The target is a DUF937 domain-containing protein from a Chloroflexota bacterium.

Target sequence: MFPFDQNNPQMYEQYAQAYQSGDHSGLDHNQLLDHVTQFMQYAPPGMQSGVLQQVFAQMGPQQRATFAQQAPAEYPMNGNDPQQMAQSFQQMGQQRPDLLGQLLGPGGLMSSPMAKMALTSIAGLAAGQMLQRR

Starting minibinder: SSEAEFEASLSPEQRKIWEANKRIQAAMQKEFEKEKKKKGGASKEETFLFFMILVIRDYVVRAIINN

Modelled complex:
Amino acid sequence: MFPFDQNNPQMYEQYAQAYQSGDHSGLDHNQLLDHVTQFMQYAPPGMQSGVLQQVFAQMGPQQRATFAQQAPAEYPMNGNDPQQMAQSFQQMGQQRPDLLGQLLGPGGLMSSPMAKMALTSIAGLAAGQMLQRR
Amino acid sequence: SSEAEFEASLSPEQRKIWEANKRIQAAMQKEFEKEKKKKGGASKEETFLFFMILVIRDYVVRAIINN
Repeated sequence: MFPFDQNNPQMYEQYAQAYQSGDHSGLDHNQLLDHVTQFMQYAPPGMQSGVLQQVFAQMGPQQRATFAQQAPAEYPMNGNDPQQMAQSFQQMGQQRPDLLGQLLGPGGLMSSPMAKMALTSIAGLAAGQMLQRR
Repeated sequence: SSEAEFEASLSPEQRKIWEANKRIQAAMQKEFEKEKKKKGGASKEETFLFFMILVIRDYVVRAIINN
């Protein structure tokens, strides 16, 4: 279930409109980060692992190798083993939700416009699907 | 290999979602490369962050399709 599934359709409409227009200047960066982080955490653990395994399995071998080489030392990843990559990524997201904030939050490593664009694309895609299913 | 099997299993509505996701990911990749050239490269942390965003987006799309 998507974590935005509250009785607040205006939020879904706001995210969907920002995604479609590309204008995310009116969105609260911290709120976006919080909602994306919550979405990443609410799927059932078995479903998260299976879906993540599909994501990594469909990467090309070089993309997996590059991603694995960049992974934090606390969450080692084997680029030849998509299931192991999925398990490490899932563990990282569950144990260190602050990493998203360090990378995508205000003042994080990615430039703020780029970070908001990335977060808005995730939130808007998910919100658009929820509005269509209503 | 497994991407083709996944794509073959999609309904027409799910395929629209999947194709839109692929277009957006390609646009994000192009923008990331553009920013790298402007800055003279990207750090390892920036590269990991970009890949992490792509993984998250692909996960979200697949979770929506599977639910």

All structures and binding outcomes here are predicted from modeled complexes, not measured.

The first variant is F51P/Y59S, both in the binder's third helix. Phe51 rests against target Thr66 and Phe67, and Tyr59 against target Met40, Gln48, Val51 and Leu52. What the pair does is reduce predicted binding, so the starting design stays. No reliable binding arrangement emerges, plausibly because proline disrupts the helix and serine offers little nonpolar surface.

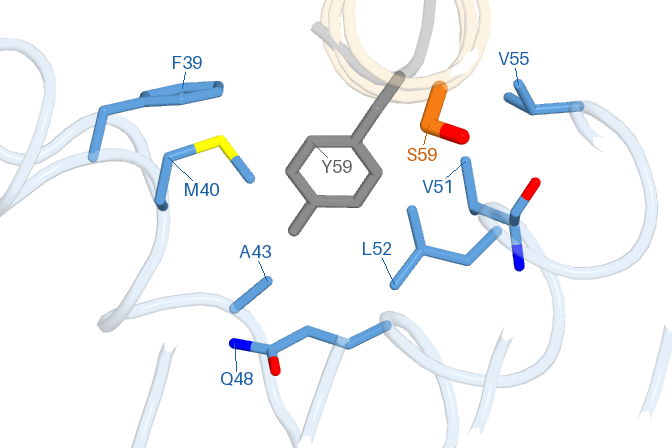
Y59S with target Met40, Gln48, Val51 and Leu52, showing the old side chain in gray, the new in orange and the target's residues in blue. Each close-up shows one of several predicted models, with close polar atoms joined by dashes; a bond that most other predictions lack is treated as absent in the text.

D58Q/Y59V changes the same tyrosine along with Asp58, which touches target Val55. With this variant, the binder is predicted to bind about as before, and the starting design is kept. Gln58 still meets target Val55, while Val59 retains target Val51 and Leu52 but not Met40 or Gln48. A new contact between binder Phe50 and target Met114 may help offset the losses.

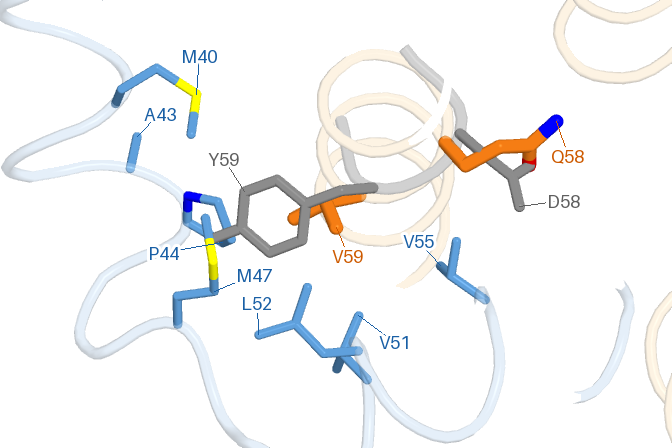
D58Q/Y59V with target Val51, Leu52 and Val55.

V55P/R57M/V60I alters binder Val55, which sits among target Val55, Phe56, Phe67 and Phe89; Arg57, which hydrogen-bonds to target Ser121 and touches Ile122; and Val60, which meets target Phe39. Taken together, the changes appear to disfavor binding in the model and are dropped. The binder cannot be placed with confidence. Proline, lacking the backbone NH a helix needs, is again a likely cause.

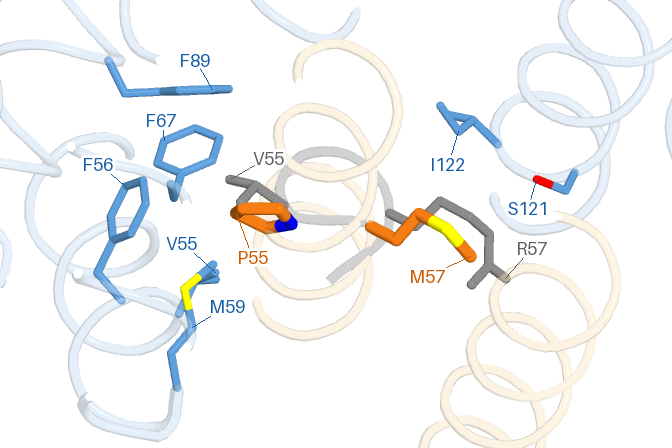
V55P/R57M with target Phe56, Phe67, Phe89, Ser121 and Ile122.

In E3A/I53V/A63I, the original Glu3 touches target Gln58, Ile53 contacts target Leu104, Met110 and Ala118, and Ala63 only grazes target Val51. What these changes do is boost predicted binding, making this the best design so far. Ala3 largely lets go of Gln58 and Val53 loses Ala118, but Ile63 now lies against target Met47 and Val51. That added hydrophobic contact may explain the gain, although no change is tested alone.

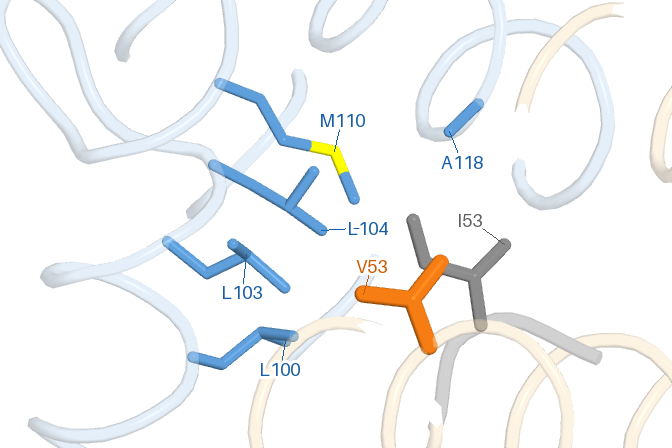
I53V with target Leu104, Met110 and Ala118.

A3E/I24L restores glutamate near target Gln58 and replaces Ile24, a second-helix residue touching target Tyr19 and Ser121. Once these changes are made, the binder is expected to bind more loosely, so neither is kept. Glu3 gains a backbone hydrogen bond with Gln58, but binder Arg62 loses its own bond to that residue, and Leu24 no longer reaches Tyr19. The losses may outweigh the gain.

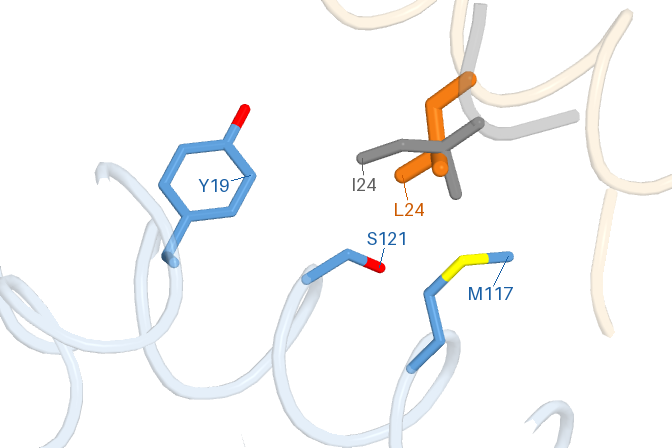
I24L with target Tyr19, Met117 and Ser121.

V55I/R57M revisits binder Val55, now touching target Val55, Phe56 and Phe89, and Arg57, still engaging target Ser121 and Ile122. Taken as a pair, the changes appear to favor modeled binding, and the variant becomes the best design so far. Ile55 nestles among target Phe56, Phe67 and Phe89, while Met57 keeps Ile122 and gives up the hydrogen bond to Ser121. Both side chains probably suit these nonpolar surroundings. Since R57M is tolerated here, proline looks the likelier source of the earlier decline.

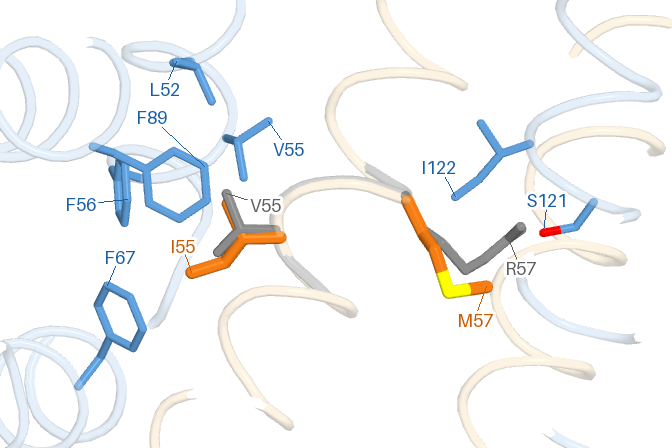
V55I/R57M with target Phe56, Phe67, Phe89 and Ile122.

N21H/Y59I replaces Asn21, which skims target Tyr19, and Tyr59, which spans target Met40, Gln48, Val51 and Leu52. Their predicted effect is to reduce binding sharply, and they are discarded. His21 remains marginal, and Ile59 holds only Val51 and Leu52. Valine lost the same contacts with little overall effect, so the contacts alone do not explain so large a drop.

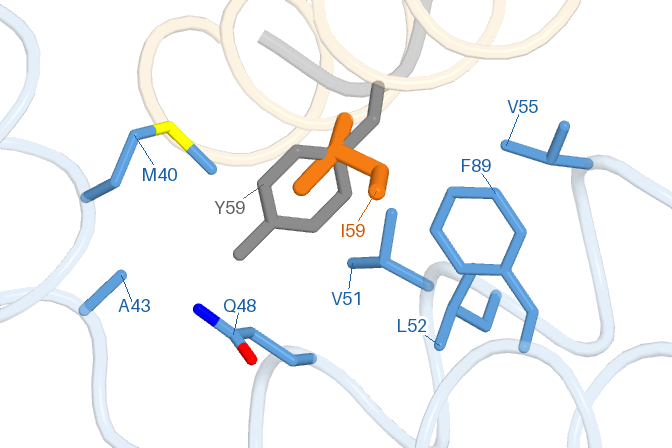
Y59I with target Met40, Gln48, Val51 and Leu52.

F6Y/E31F changes Phe6, on the first helix beside target Gln58, and Glu31, on the second. Glu31 touches target Met110 and Met114 and hydrogen-bonds to both the backbone and side chain of target Ser111. With this variant, the binder is predicted to bind far more loosely, and the changes are set aside. It docks differently, with Tyr6 lacking a consistent partner and Phe31 against target Gly22. Phenylalanine cannot supply glutamate's hydrogen bonds, which may help orient the binder.

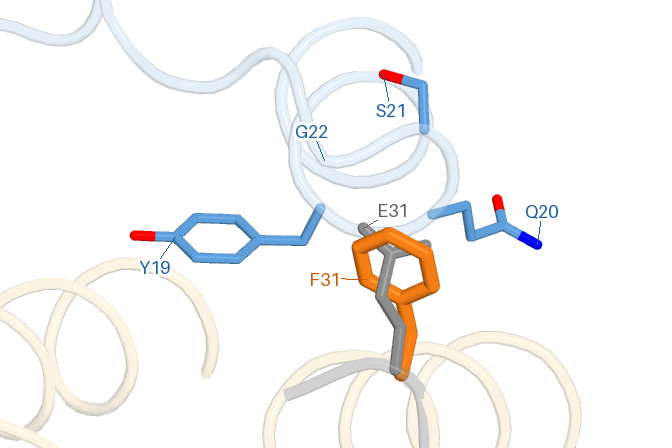
E31F with target Tyr19, Gln20, Ser21 and Gly22.

Y59E/R62K/I64M again replaces the tyrosine beside target Val51 and Leu52. Arg62 touches target Val51 and Gln54 and hydrogen-bonds to Gln58, while Ile64 meets target Leu125, Ala126 and Gln129. Taken together, these changes appear to disfavor predicted binding strongly, and none is retained. The binder shifts, and none of the new side chains keeps a stable contact. One likely cost is placing a charged glutamate against a largely hydrophobic patch.

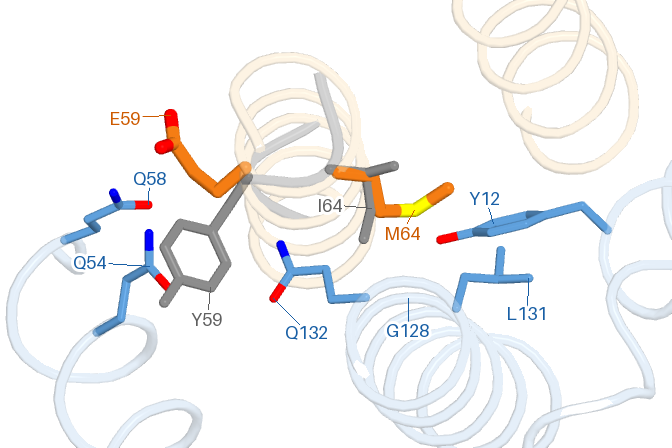
Y59E/I64M with target Tyr12, Gln54, Gln58 and Leu131.

E46V/D58Y replaces two acidic residues of the third helix: Glu46, touching target Leu109, and Asp58, touching target Val55. What the pair does is greatly reduce predicted binding, so it is dropped. The model finds no dependable placement, leaving no contacts to explain the result. Valine's weaker helix preference or tyrosine's bulk could contribute.

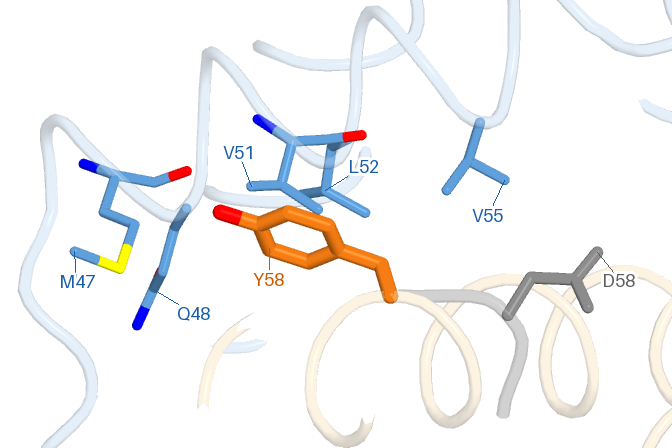
D58Y with target Val51, Leu52 and Val55.

In I56W/V60Y/V61Q, the original Ile56 contacts target Met40 and Phe89, Val60 contacts target Phe39 and Ile122, and Val61 brushes target Leu125. Once these changes are made, the binder is expected to bind much more loosely, and they are not kept. It shifts, with Trp56 retaining only Phe89 and Tyr60 scarcely reaching Phe39 and Met40, although Gln61 meets Leu125. The aromatic rings are probably too large for the spaces that isoleucine and valine occupy.

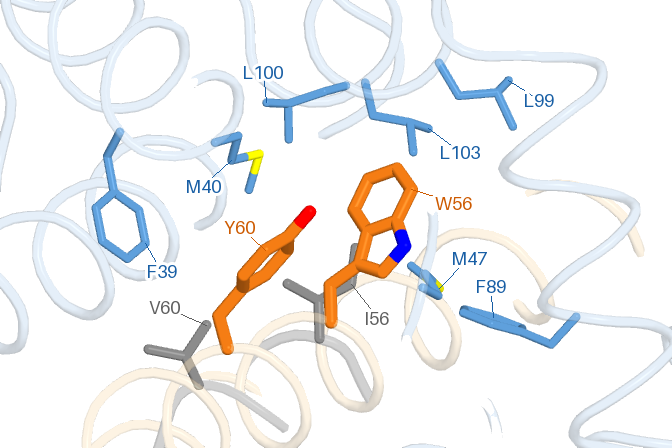
I56W/V60Y with target Phe39, Met40 and Phe89.

F51Q/R62S changes Phe51, now touching only target Phe67, and Arg62, which lies along target Val51 and Gln54 and hydrogen-bonds to Gln58. Taken as a pair, they appear to favor binding in the model, giving a new best design so far. Gln51 preserves the Phe67 contact, while Ser62 only brushes target Val51 and Val55. Neither the ring nor the arginine's hydrogen bond seems essential, but the contacts do not explain the improvement.

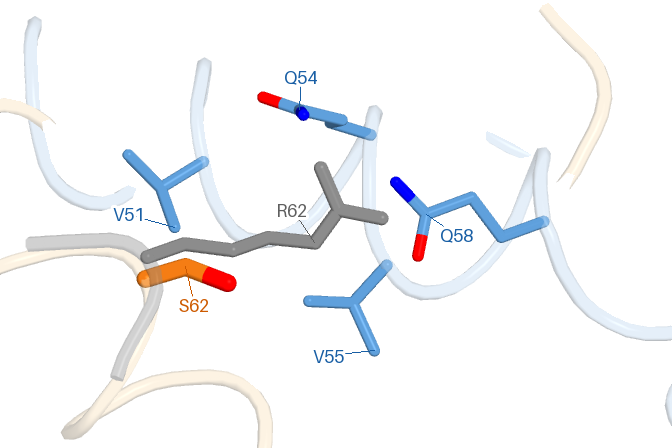
R62S with target Val51, Gln54, Val55 and Gln58.

F50I/V60R replaces Phe50, next to target Met110, and Val60, between target Phe39 and Ile122. What this does is cut predicted binding substantially, and the variant is discarded. The binder moves: Ile50 touches target Leu103 and Met110, while Arg60 ends up at target Tyr19. A long, charged side chain probably cannot settle into valine's nonpolar site.

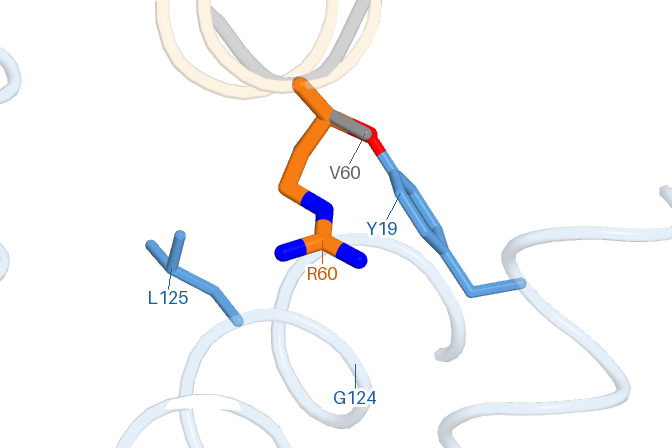
V60R with target Tyr19, Gly124 and Leu125.

A3E/V60I/N67F changes that same valine, along with Ala3, which grazes target Gln58, and the terminal Asn67, which grazes target Tyr42 and Met47. With this variant, the binder is predicted to bind more loosely, so it is not carried forward. Glu3 stays marginal, Ile60 adds target Met40, and Phe67 rests on Met47. Elsewhere, binder Ile17, Ala27 and Glu31 lose target Leu125, Met114 and Met110, respectively, suggesting that the local gains come with a less favorable seating of the second helix.

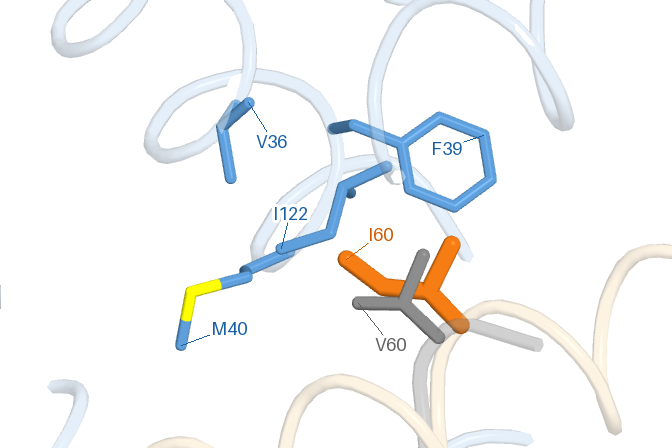
V60I with target Phe39, Met40 and Ile122.

I24M/K44L alters Ile24, now in only light contact with target Ala118 and Ser121, and Lys44, which lies against target Gln70. Taken together, the changes appear to disfavor modeled binding heavily and are dropped. No trustworthy complex emerges, and the modest contacts of the original residues do not reveal why.

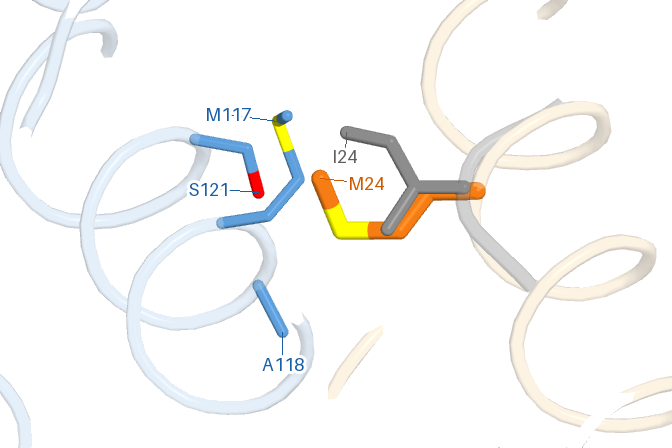
I24M with target Met117, Ala118 and Ser121.

F6M/E31Y/F50L replaces Phe6, against target Gln54 and Gln58; Glu31, hydrogen-bonded to target Ser111 and touching Met110 and Met114; and Phe50, also against Met110. What these changes do is reduce predicted binding severely, and they are not adopted. The binder's position becomes uncertain. As with E31F, losing the bonds to Ser111 is a plausible cause, though neither variant isolates it.

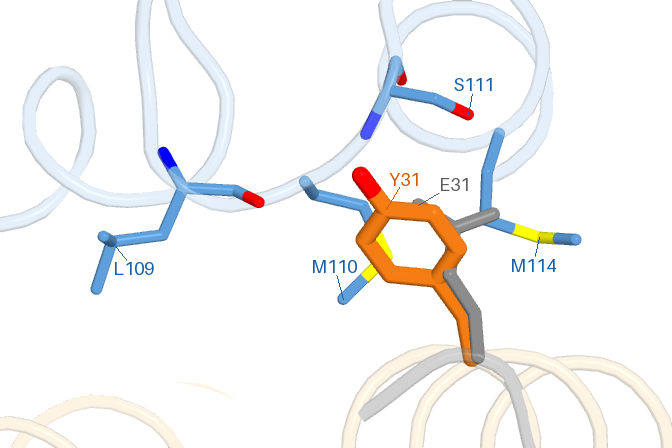
E31Y with target Leu109, Met110, Ser111 and Met114.

The best design overall carries E3A/F51Q/I53V/V55I/R57M/R62S/A63I and is predicted to bind far better than the start, with a confidently modeled interface.

Final sequence: SSAAEFEASLSPEQRKIWEANKRIQAAMQKEFEKEKKKKGGASKEETFLFQMVLIIMDYVVSIIINN

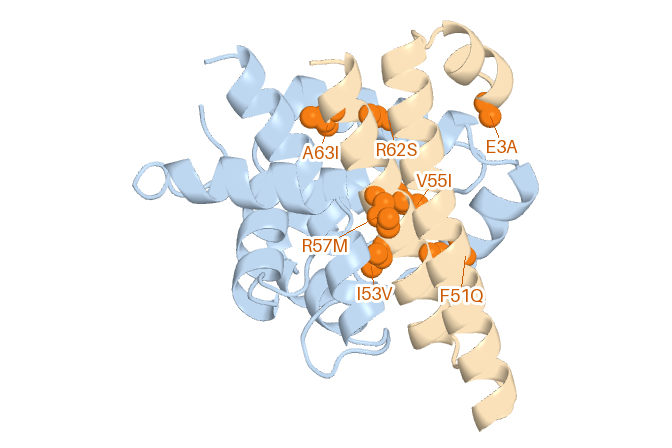
The final complex, with the target in pale blue, the binder in pale orange and the side chains that differ from the start as orange spheres.

The predictions favor a binder whose third helix presents a continuous hydrophobic face. Binder Phe48 and Met52, never varied, join Ile55 around the target's Phe56, Phe67 and Phe89 cluster. Moderately sized aliphatic residues suit the next stretch, with Ile56 against target Met40 and Phe89, and Val60 against target Phe39 and Ile122. Binder Val53, Met57, Tyr59, Ile63 and Ile64 extend this face, Ile63 reaching target Met47 and Val51. On the second helix, the models favor keeping Glu31 as a hydrogen-bond partner for target Ser111. Binder positions 51 and 62 accept neutral polar side chains, and alanine appears preferable to glutamate at position 3.

Because the changes come in groups, these preferences are inferences. The predictions argue against proline in the third helix, charge at binder positions 59 and 60, and bulky aromatic rings at binder positions 31, 56, 58 and 60.